Shaping an antibody against a fungal REM-1 domain

The surface this antibody covers is mostly helix, with a short loop attached. Methionine, leucine and tyrosine side chains lie along the helix among polar neighbors, and both acidic and basic residues gather around the loop. It belongs to the REM-1 domain of a protein kinase C-like protein from Cochliobolus heterostrophus.

Target sequence: KYDTPHLGPRIQLMLTQLEFKLSVEKQYKDGIEKMVRLYQMEGDRKSKQDAEAKRIESNQKIQLLKHSLKRYEDLHVD

The binder is an antibody Fv, which starts as: VH: QVQLVQSGAEVKKPGASVKVSCKASGYTSTDYAINWMRQAPGQGLEWMGWINLRRGLTTYADKFQGRVTFTLDTSISTAYMELSRLRSDDTAVYYCARRVRLSSGGYIFAIWGQGTLVTVSS VL: DVVMTQSPLSLPVTLGQPASISCRSSQSLYNLVFGNLLHWYLQKPGQSPQLLIYEASNRFSGVPDRFSGSGSGTDFTLKISRVEAEDVGVYYCMQDLHFPPTFGQGTKLEIK

Predicted complex (target, then binder):
């Protein structure tokens, strides 16, 4: 494909959006990890199991966001 | 309704140990932690650590590691805090407390024992 | 450990007048799942602490509506719209997000 002068700004916008989403998901994961520890300490097994499932889901989402970020970073400049 | 009832006041000499009891009463529950705090005269509250009543897992604040031991007797729903090698600056009111579950899924310290005054003097 | 700093440490107030107590933490107390894990307690003379406000702004059961809490992150405020004689005691803020839990040094409220 030929170079287009607007491609750089679109890649930069996508990088910004992915970085934001990753930051939010990391904060959410941190909150879930504190829930898991709290539920374990209080002996709340049902809530702990539910929170652990959410932790696994959040980790998977973080890995997908990191992969997407890497791909767009590799497109930026050159 | 859950209540925490502590043992009575104690007077000890430096170098001795003290053991404070904290009995949970009300409806039956073994799936929570008992936290221990203390308050020296005219001072604020200081967290000492906790013990989980079901598993007996303990965590001690660094300041008290090696001097404090938490134990429990599940048959009578009673937790114990033993502080050894007492010093005059261990004079304080010692409290047990527990969290209650909020509908949001969080926990907050809402149930406190009445406190146990421990006086350490020569 | 998270340092909780209260001001003022001593608060003489005229009956019926408002009172305000500030609490600042050395780290953010905001958690995306639970909100701000900052709690306020009152210890009346000769009594154990009693919970007033949980998660920065929620009144605990039985607490009069003249008590309110606000703030987020590192700066929090407890307000009493009209101080009554029964409000005498020491007020503590406490954080329960970062291990270990830590308390402010207390604000002694007295009627002048």
């Amino acid at each position: 494909k030929y170079d287009t002068p607007h491609l750089g700004p679109r890649i930069q916008l996508m990088l910004t959006q992915l970085e934001f989403k990753l930051s939010v998901e990391k904060q959410y994961k941190d909150g879930i990890e504190k829930m898991v520890r709290l539920y374990q300490m209080e002996g709340d097994r049902k809530s702990k199991q539910d929170a652990e499932a959410k932790r696994i889901e959040s980790n998977q989402k973080i890995q997908l966001l990191k992969h997407s970020l890497k791909r767009y970073e590799d497109l930026h400049v050159d | 309704q859950v209540q925490l009832v502590q043992s009575g006041a104690e007077v000890k000499k430096p170098g001795a140990s003290v053991k404070v009891s904290c009995k949970a009463s009300g409806y039956t529950s073994t799936d929570y932690a008992i936290n221990w705090m203390r308050q020296a005269p005219g001072q604020g509250l200081e967290w000492m650590g906790w013990i989980n009543l079901r598993r007996g897992l303990t965590t001690y604040a660094d300041k008290f590691q090696g001097r404090v031991t938490f134990t429990l007797d599940t048959s009578i729903s009673t937790a114990y805090m033993e502080l050894s090698r007492l010093r005059s600056d261990d004079t304080a009111v010692y409290y047990c407390a527990r969290r209650v579950r909020l509908s949001s899924g969080g926990y907050i310290f809402a149930i406190w024992g009445q406190g146990t005054l421990v006086t350490v003097s020569s | 450990d998270v340092v909780m700093t209260q001001s003022p440490l001593s608060l003489p107030v005229t009956l019926g007048q408002p009172a305000s107590i500030s609490c600042r933490s050395s780290q953010s107390l905001y958690n995306l799942v639970f909100g701000n894990l900052l709690h306020w307690y009152l210890q009346k003379p000769g009594q154990s602490p009693q919970l007033l406000i949980y998660e920065a702004s929620n009144r605990f059961s039985g607490v009069p509506d003249r008590f309110s809490g606000s703030g987020s992150g590192t700066d929090f405020t407890l307000k009493i719209s009209r101080v009554e004689a029964e409000d005498v005691g020491v007020y503590y803020c406490m954080q329960d997000l970062h291990f270990p839990p830590t308390f402010g040094q207390g604000t002694k409220l007295e009627i002048k």

Every structure and binding outcome here is computed, and none is measured. H: marks the binder's heavy chain, L: marks its light chain, and residues without a prefix are the target's. Numbering runs sequentially along each chain and follows no antibody scheme. Each candidate is compared with the best design so far, called the reference.

H:Y107, in CDR-H3, rests against L38, Y39 and E42 and hydrogen bonds to D44. How does the H:Y107->R candidate bind compared with the starting design?

Prediction: It binds more tightly and becomes the reference. Arginine keeps the Y39 contact and forms salt bridges with both E42 and D44, although the backbone of H:G105 loses its hydrogen bond to Y39. A positive charge probably suits this pair of acids better than a neutral ring does.

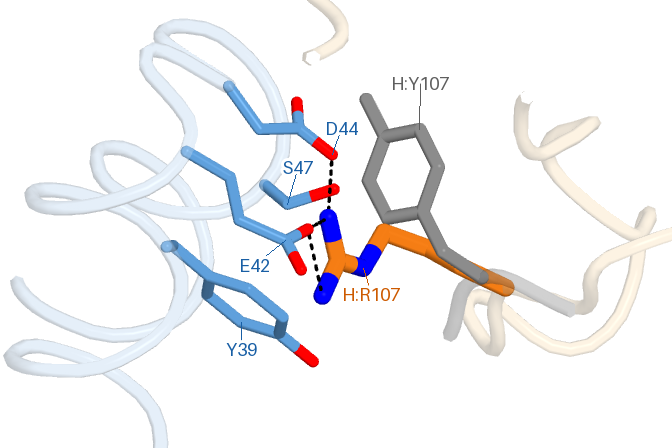
H:Y107->R beside Y39, E42, D44 and S47, with the old binder laid onto the new pose, the old side chain gray, the new one orange and target residues blue. Here and below, any dashes link polar atoms that lie close in one sampled model; the description keeps to bonds found in a majority of the models.

In CDR-L1, L:V33 touches Y28, I32 and K54. After L:V33->I, does the antibody bind more or less avidly?

Prediction: Less avidly, it seems, so valine stays. Isoleucine trades I32 for M35, while L:N31 loses a hydrogen bond to the G31 backbone and L:L37 loses touch with M35. The extra methyl group may nudge the loop out of place.

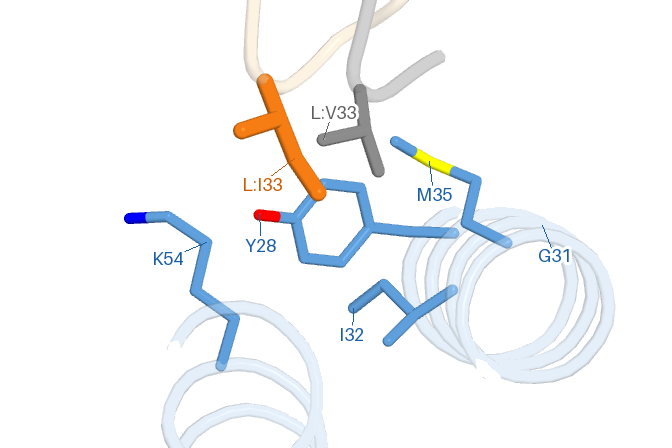
L:V33->I with Y28, G31, I32, M35 and K54.

H:R54, in CDR-H2, lies against R45, another positive residue. Does H:R54->K compromise recognition of the target?

Prediction: Yes, recognition is compromised, and arginine is kept. Lysine finds no lasting contact, H:R55 now sits near R45, and the salt bridge from H:R101 to D44 disappears. The replacement appears to unsettle other contacts without relieving the repulsion.

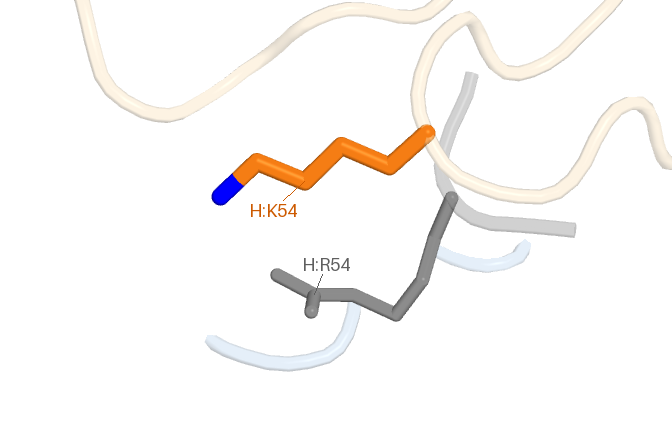
H:R54->K, with the old binder overlaid on the new pose and no target residue close enough to draw.

Back in CDR-L1, L:V33 still meets Y28, I32 and K54. Is binding enhanced by L:V33->F?

Prediction: No, it is essentially unaltered, and the reference stands. The ring keeps those partners and adds M35, but neighboring L:L32 lets go of Q27 and Y28. Gains and losses plausibly cancel. Since the smaller isoleucine does harm here, size alone cannot explain this position.

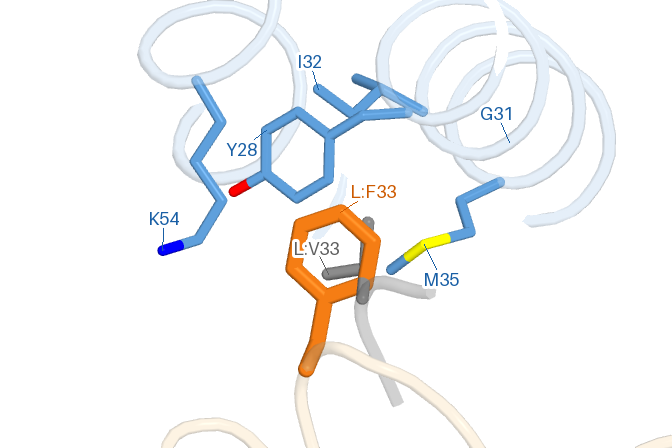
L:V33->F among Y28, G31, I32, M35 and K54.

L:L37, also in CDR-L1, leans on M35. Is it true that L:L37->A would impair recognition?

Prediction: True, recognition would be badly impaired, so leucine remains. The candidate has no reliably modelled binding position, which leaves no new contacts to interpret. Leucine may supply hydrophobic bulk that supports the loop as well as touching the target.

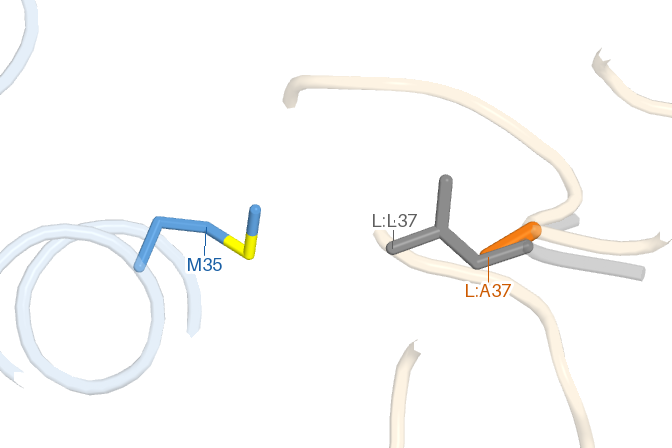
L:L37->A next to M35.

L:F99, in CDR-L3, sits against M41. Does L:F99->V weaken or strengthen binding?

Prediction: It weakens binding and is dropped. Valine only grazes L38, and across the interface H:R101 exchanges its hold on D44, K46 and S47 for D50. The short branched side chain probably cannot reach M41 as the ring does.

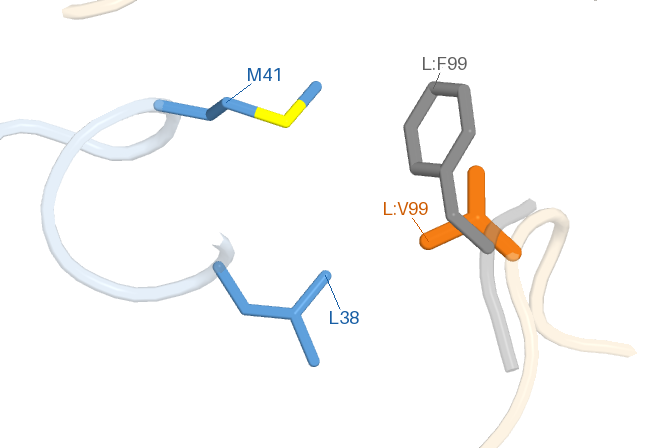
L:F99->V with L38 and M41.

H:R54 lies against R45, while H:S104 in CDR-H3 has no steady target partner. How does a candidate with both H:R54->K and H:S104->R bind?

Prediction: It binds about as the reference does, and neither replacement is kept. This time lysine stays beside R45, and the new arginine makes no stable contact. Because H:R54->K alone is unfavorable, H:S104->R may compensate, but the contacts do not show how.

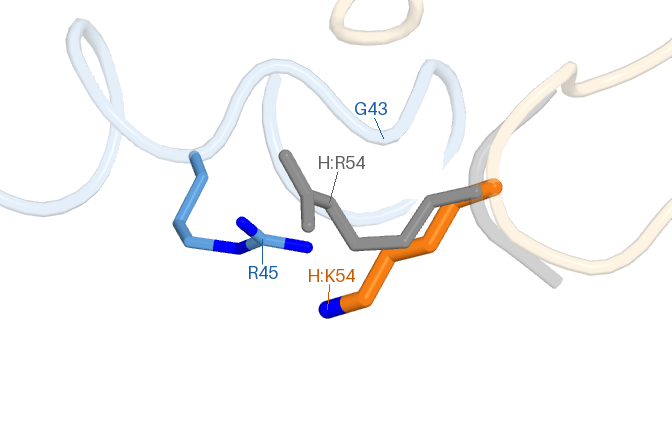
H:R54->K near G43 and R45.

H:W50 in CDR-H2 covers M41 and E42. H:R101 in CDR-H3 pairs with D44, touches K46 and hydrogen bonds to S47. After H:W50->I and H:R101->Q together, does the antibody bind more or less avidly?

Prediction: More avidly, it seems, and both enter the reference. Isoleucine keeps M41, and glutamine hydrogen bonds to Y39. Elsewhere H:R99 gains L38 and L:F99 gains R37, though some other contacts lapse. The smaller side chains may let the helix settle differently, but this candidate cannot separate their effects.

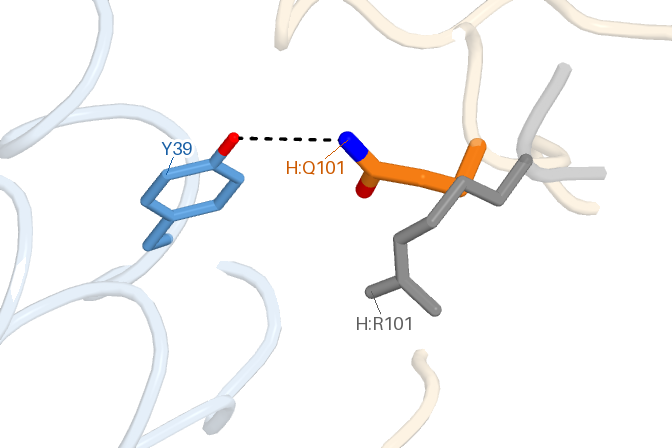
H:R101->Q beside Y39, with the old binder superimposed on the new pose.

H:I50 now contacts M41. Does restoring tryptophan with H:I50->W compromise recognition?

Prediction: Yes, severely, so isoleucine stays. No dependable bound arrangement emerges. Tryptophan is tolerated in the earlier designs with H:R101, so its cost seems to depend on context. Perhaps the bulky ring needs the arrangement that this arginine helps to hold.

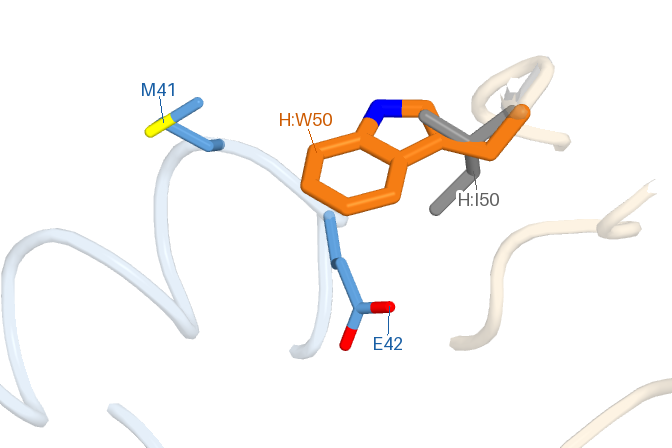
H:I50->W with M41 and E42, the old binder laid onto the new pose.

H:L102 in CDR-H3 has no regular target contact, and L:L32 in CDR-L1 touches V24 and Y28. Is binding enhanced by H:L102->F combined with L:L32->I?

Prediction: Yes, it is enhanced, and both are carried forward. L:I32 meets Q27 and Y28, and L:N31 gains a hydrogen bond to the Q27 backbone. H:F102 still has no steady partner. A better seated light-chain loop is one explanation, although an indirect effect of the phenylalanine is also possible.

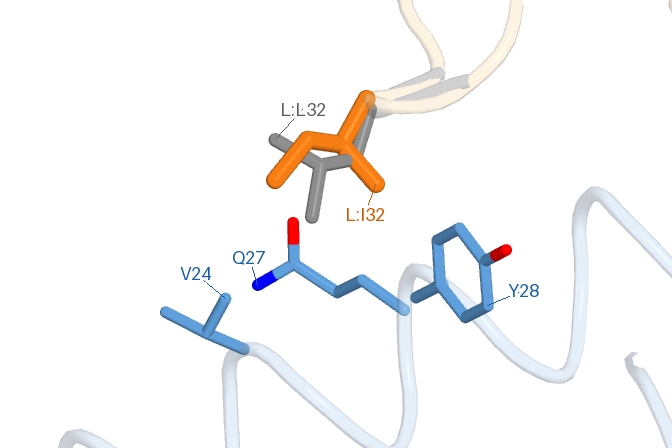
L:L32->I with V24, Q27 and Y28.

The ring of L:F99 rests on M41 in this reference too. Is it true that L:F99->M would impair recognition?

Prediction: True, recognition would be impaired, and phenylalanine is retained. Methionine reaches both R37 and M41, but the hydrogen bond from L:N31 to Q27 is lost. Taken with the valine result, this suggests that a broad, rigid ring offers something that hydrophobicity alone does not.

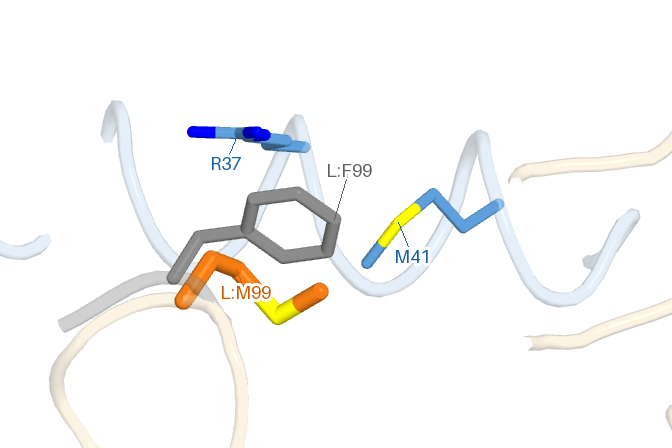
L:F99->M beside R37 and M41.

H:R107 lies along L38 and Y39 and bridges to E42 and D44, while L:F34 in CDR-L1 covers G31 and M35. Do H:R107->H and L:F34->L together weaken or strengthen binding?

Prediction: They weaken it greatly, and the reference is unchanged. Leucine keeps G31 and M35, and histidine keeps L38 and Y39, but both salt bridges vanish. Histidine is shorter and mostly neutral, which makes it the likelier cause, though the pair alone cannot establish that.

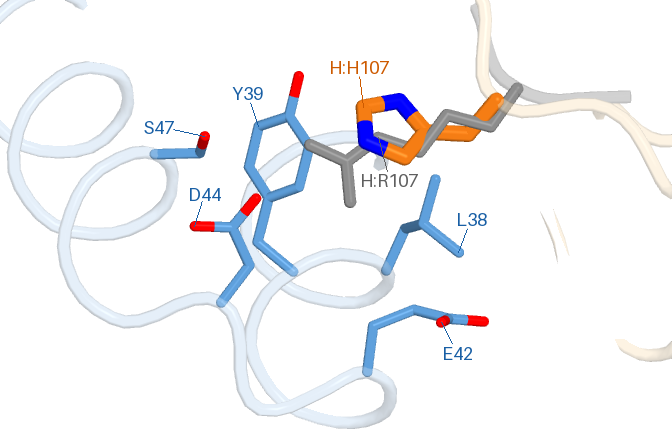
H:R107->H with L38, Y39, E42, D44 and S47.

With H:R107 in place and L:F34 against G31 and M35, how does a candidate carrying only L:F34->L bind?

Prediction: It binds more tightly and becomes the reference. Leucine holds M35 but gives up G31, and H:I50 loses E42, so the contacts do not explain the gain. The result does point to H:R107->H as the source of the previous candidate's large loss.

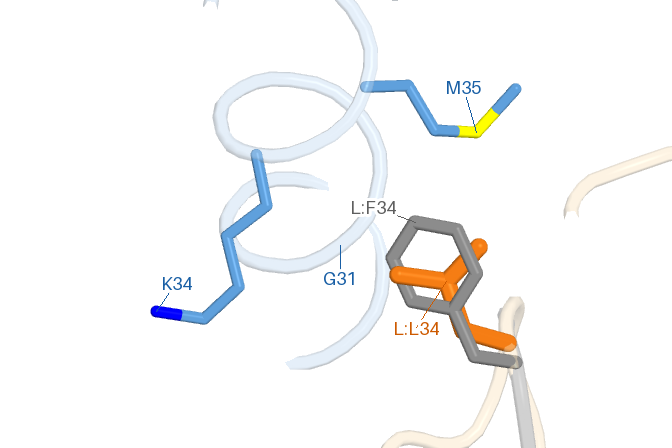
L:F34->L near G31, K34 and M35.

H:Y32 in CDR-H1 just brushes E42, and L:L97 in CDR-L3 lies against K34. After H:Y32->A and L:L97->T, does the antibody bind more or less avidly?

Prediction: Less avidly, it seems, so neither is adopted. Alanine has no lasting contact, while threonine still meets K34. Threonine may cover the lysine's hydrocarbon stem less well, or losing the tyrosine may loosen its loop. Either replacement could be responsible.

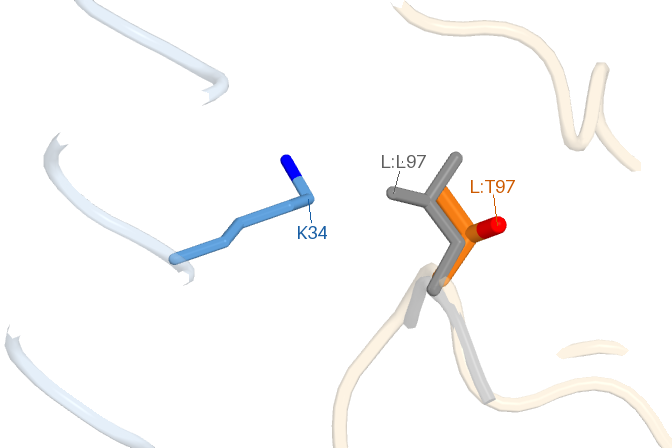
L:L97->T next to K34.

H:R99, in CDR-H3, touches L38 and forms a salt bridge with E42. Does H:R99->W compromise recognition?

Prediction: Yes, by a wide margin, and arginine stays. The antibody adopts a different pose, with tryptophan against F20. A large neutral ring cannot replace the charge pairing with E42, and it may not fit the original space.

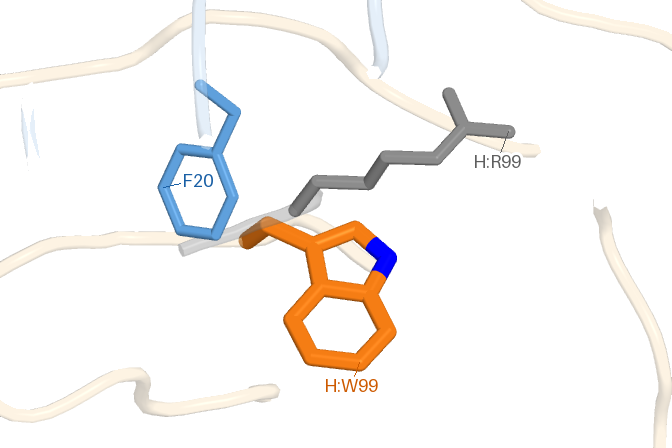
H:R99->W beside F20, with the old binder overlaid on the new pose.

H:T59 in CDR-H2 contacts M41, and L:L34 contacts M35. Is binding enhanced by H:T59->V together with L:L34->Y?

Prediction: No, it is sharply diminished, and both are discarded. Each new side chain keeps its methionine partner, but H:N52 and L:N31 lose their hydrogen bonds to the target backbone, and L:L97 leaves K34. A new salt bridge from H:D31 to R45 apparently cannot make up for this. The helix may sit less well, though the cause cannot be assigned to one replacement.

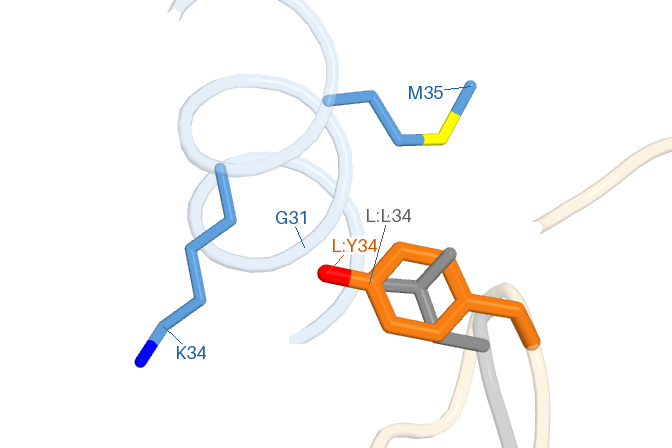
L:L34->Y with G31, K34 and M35.

The best design overall carries H:W50->I, H:R101->Q, H:L102->F, H:Y107->R, L:L32->I and L:F34->L. It is predicted to bind far better than the start, and its interface is modelled with confidence.

Final sequence: VH: QVQLVQSGAEVKKPGASVKVSCKASGYTSTDYAINWMRQAPGQGLEWMGIINLRRGLTTYADKFQGRVTFTLDTSISTAYMELSRLRSDDTAVYYCARRVQFSSGGRIFAIWGQGTLVTVSS VL: DVVMTQSPLSLPVTLGQPASISCRSSQSLYNIVLGNLLHWYLQKPGQSPQLLIYEASNRFSGVPDRFSGSGSGTDFTLKISRVEAEDVGVYYCMQDLHFPPTFGQGTKLEIK

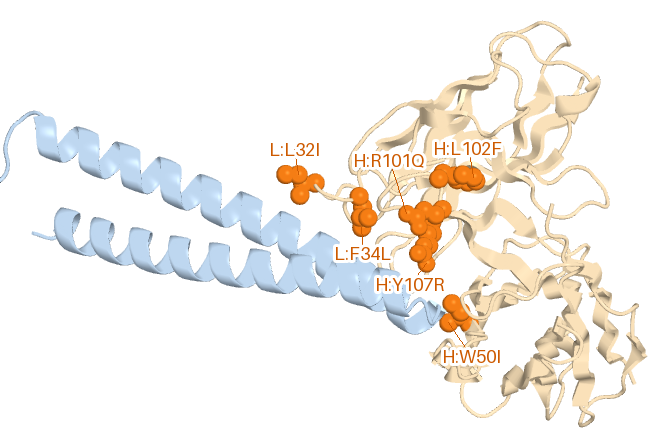
The whole final complex, with the target pale blue, the binder pale orange and side chains that differ from the start shown as orange spheres.

Against this target, the predictions favor positive charge facing E42 and D44. Arginines at H:99 and H:107 supply it while also lying against L38, and H:R107 reaches Y39 and S47 as well. Around M41, they favor phenylalanine at L:99 and, when H:101 is glutamine, isoleucine at H:50, with H:T59 alongside.

Along the helix from Q27 to M35, the predictions favor moderately sized aliphatic side chains: L:I32, L:V33, L:L34 and L:L97, with leucine retained at L:37. The asparagines H:N52 and L:N31 add hydrogen bonds to the target backbone at opposite ends of the site. The predictions argue against removing either central arginine, cutting L:37 down to alanine, replacing the ring at L:99 with valine or methionine, or pairing H:W50 with H:Q101. Extra bulk at L:33 brings no predicted benefit, so a new contact should always be weighed against those its neighbors lose.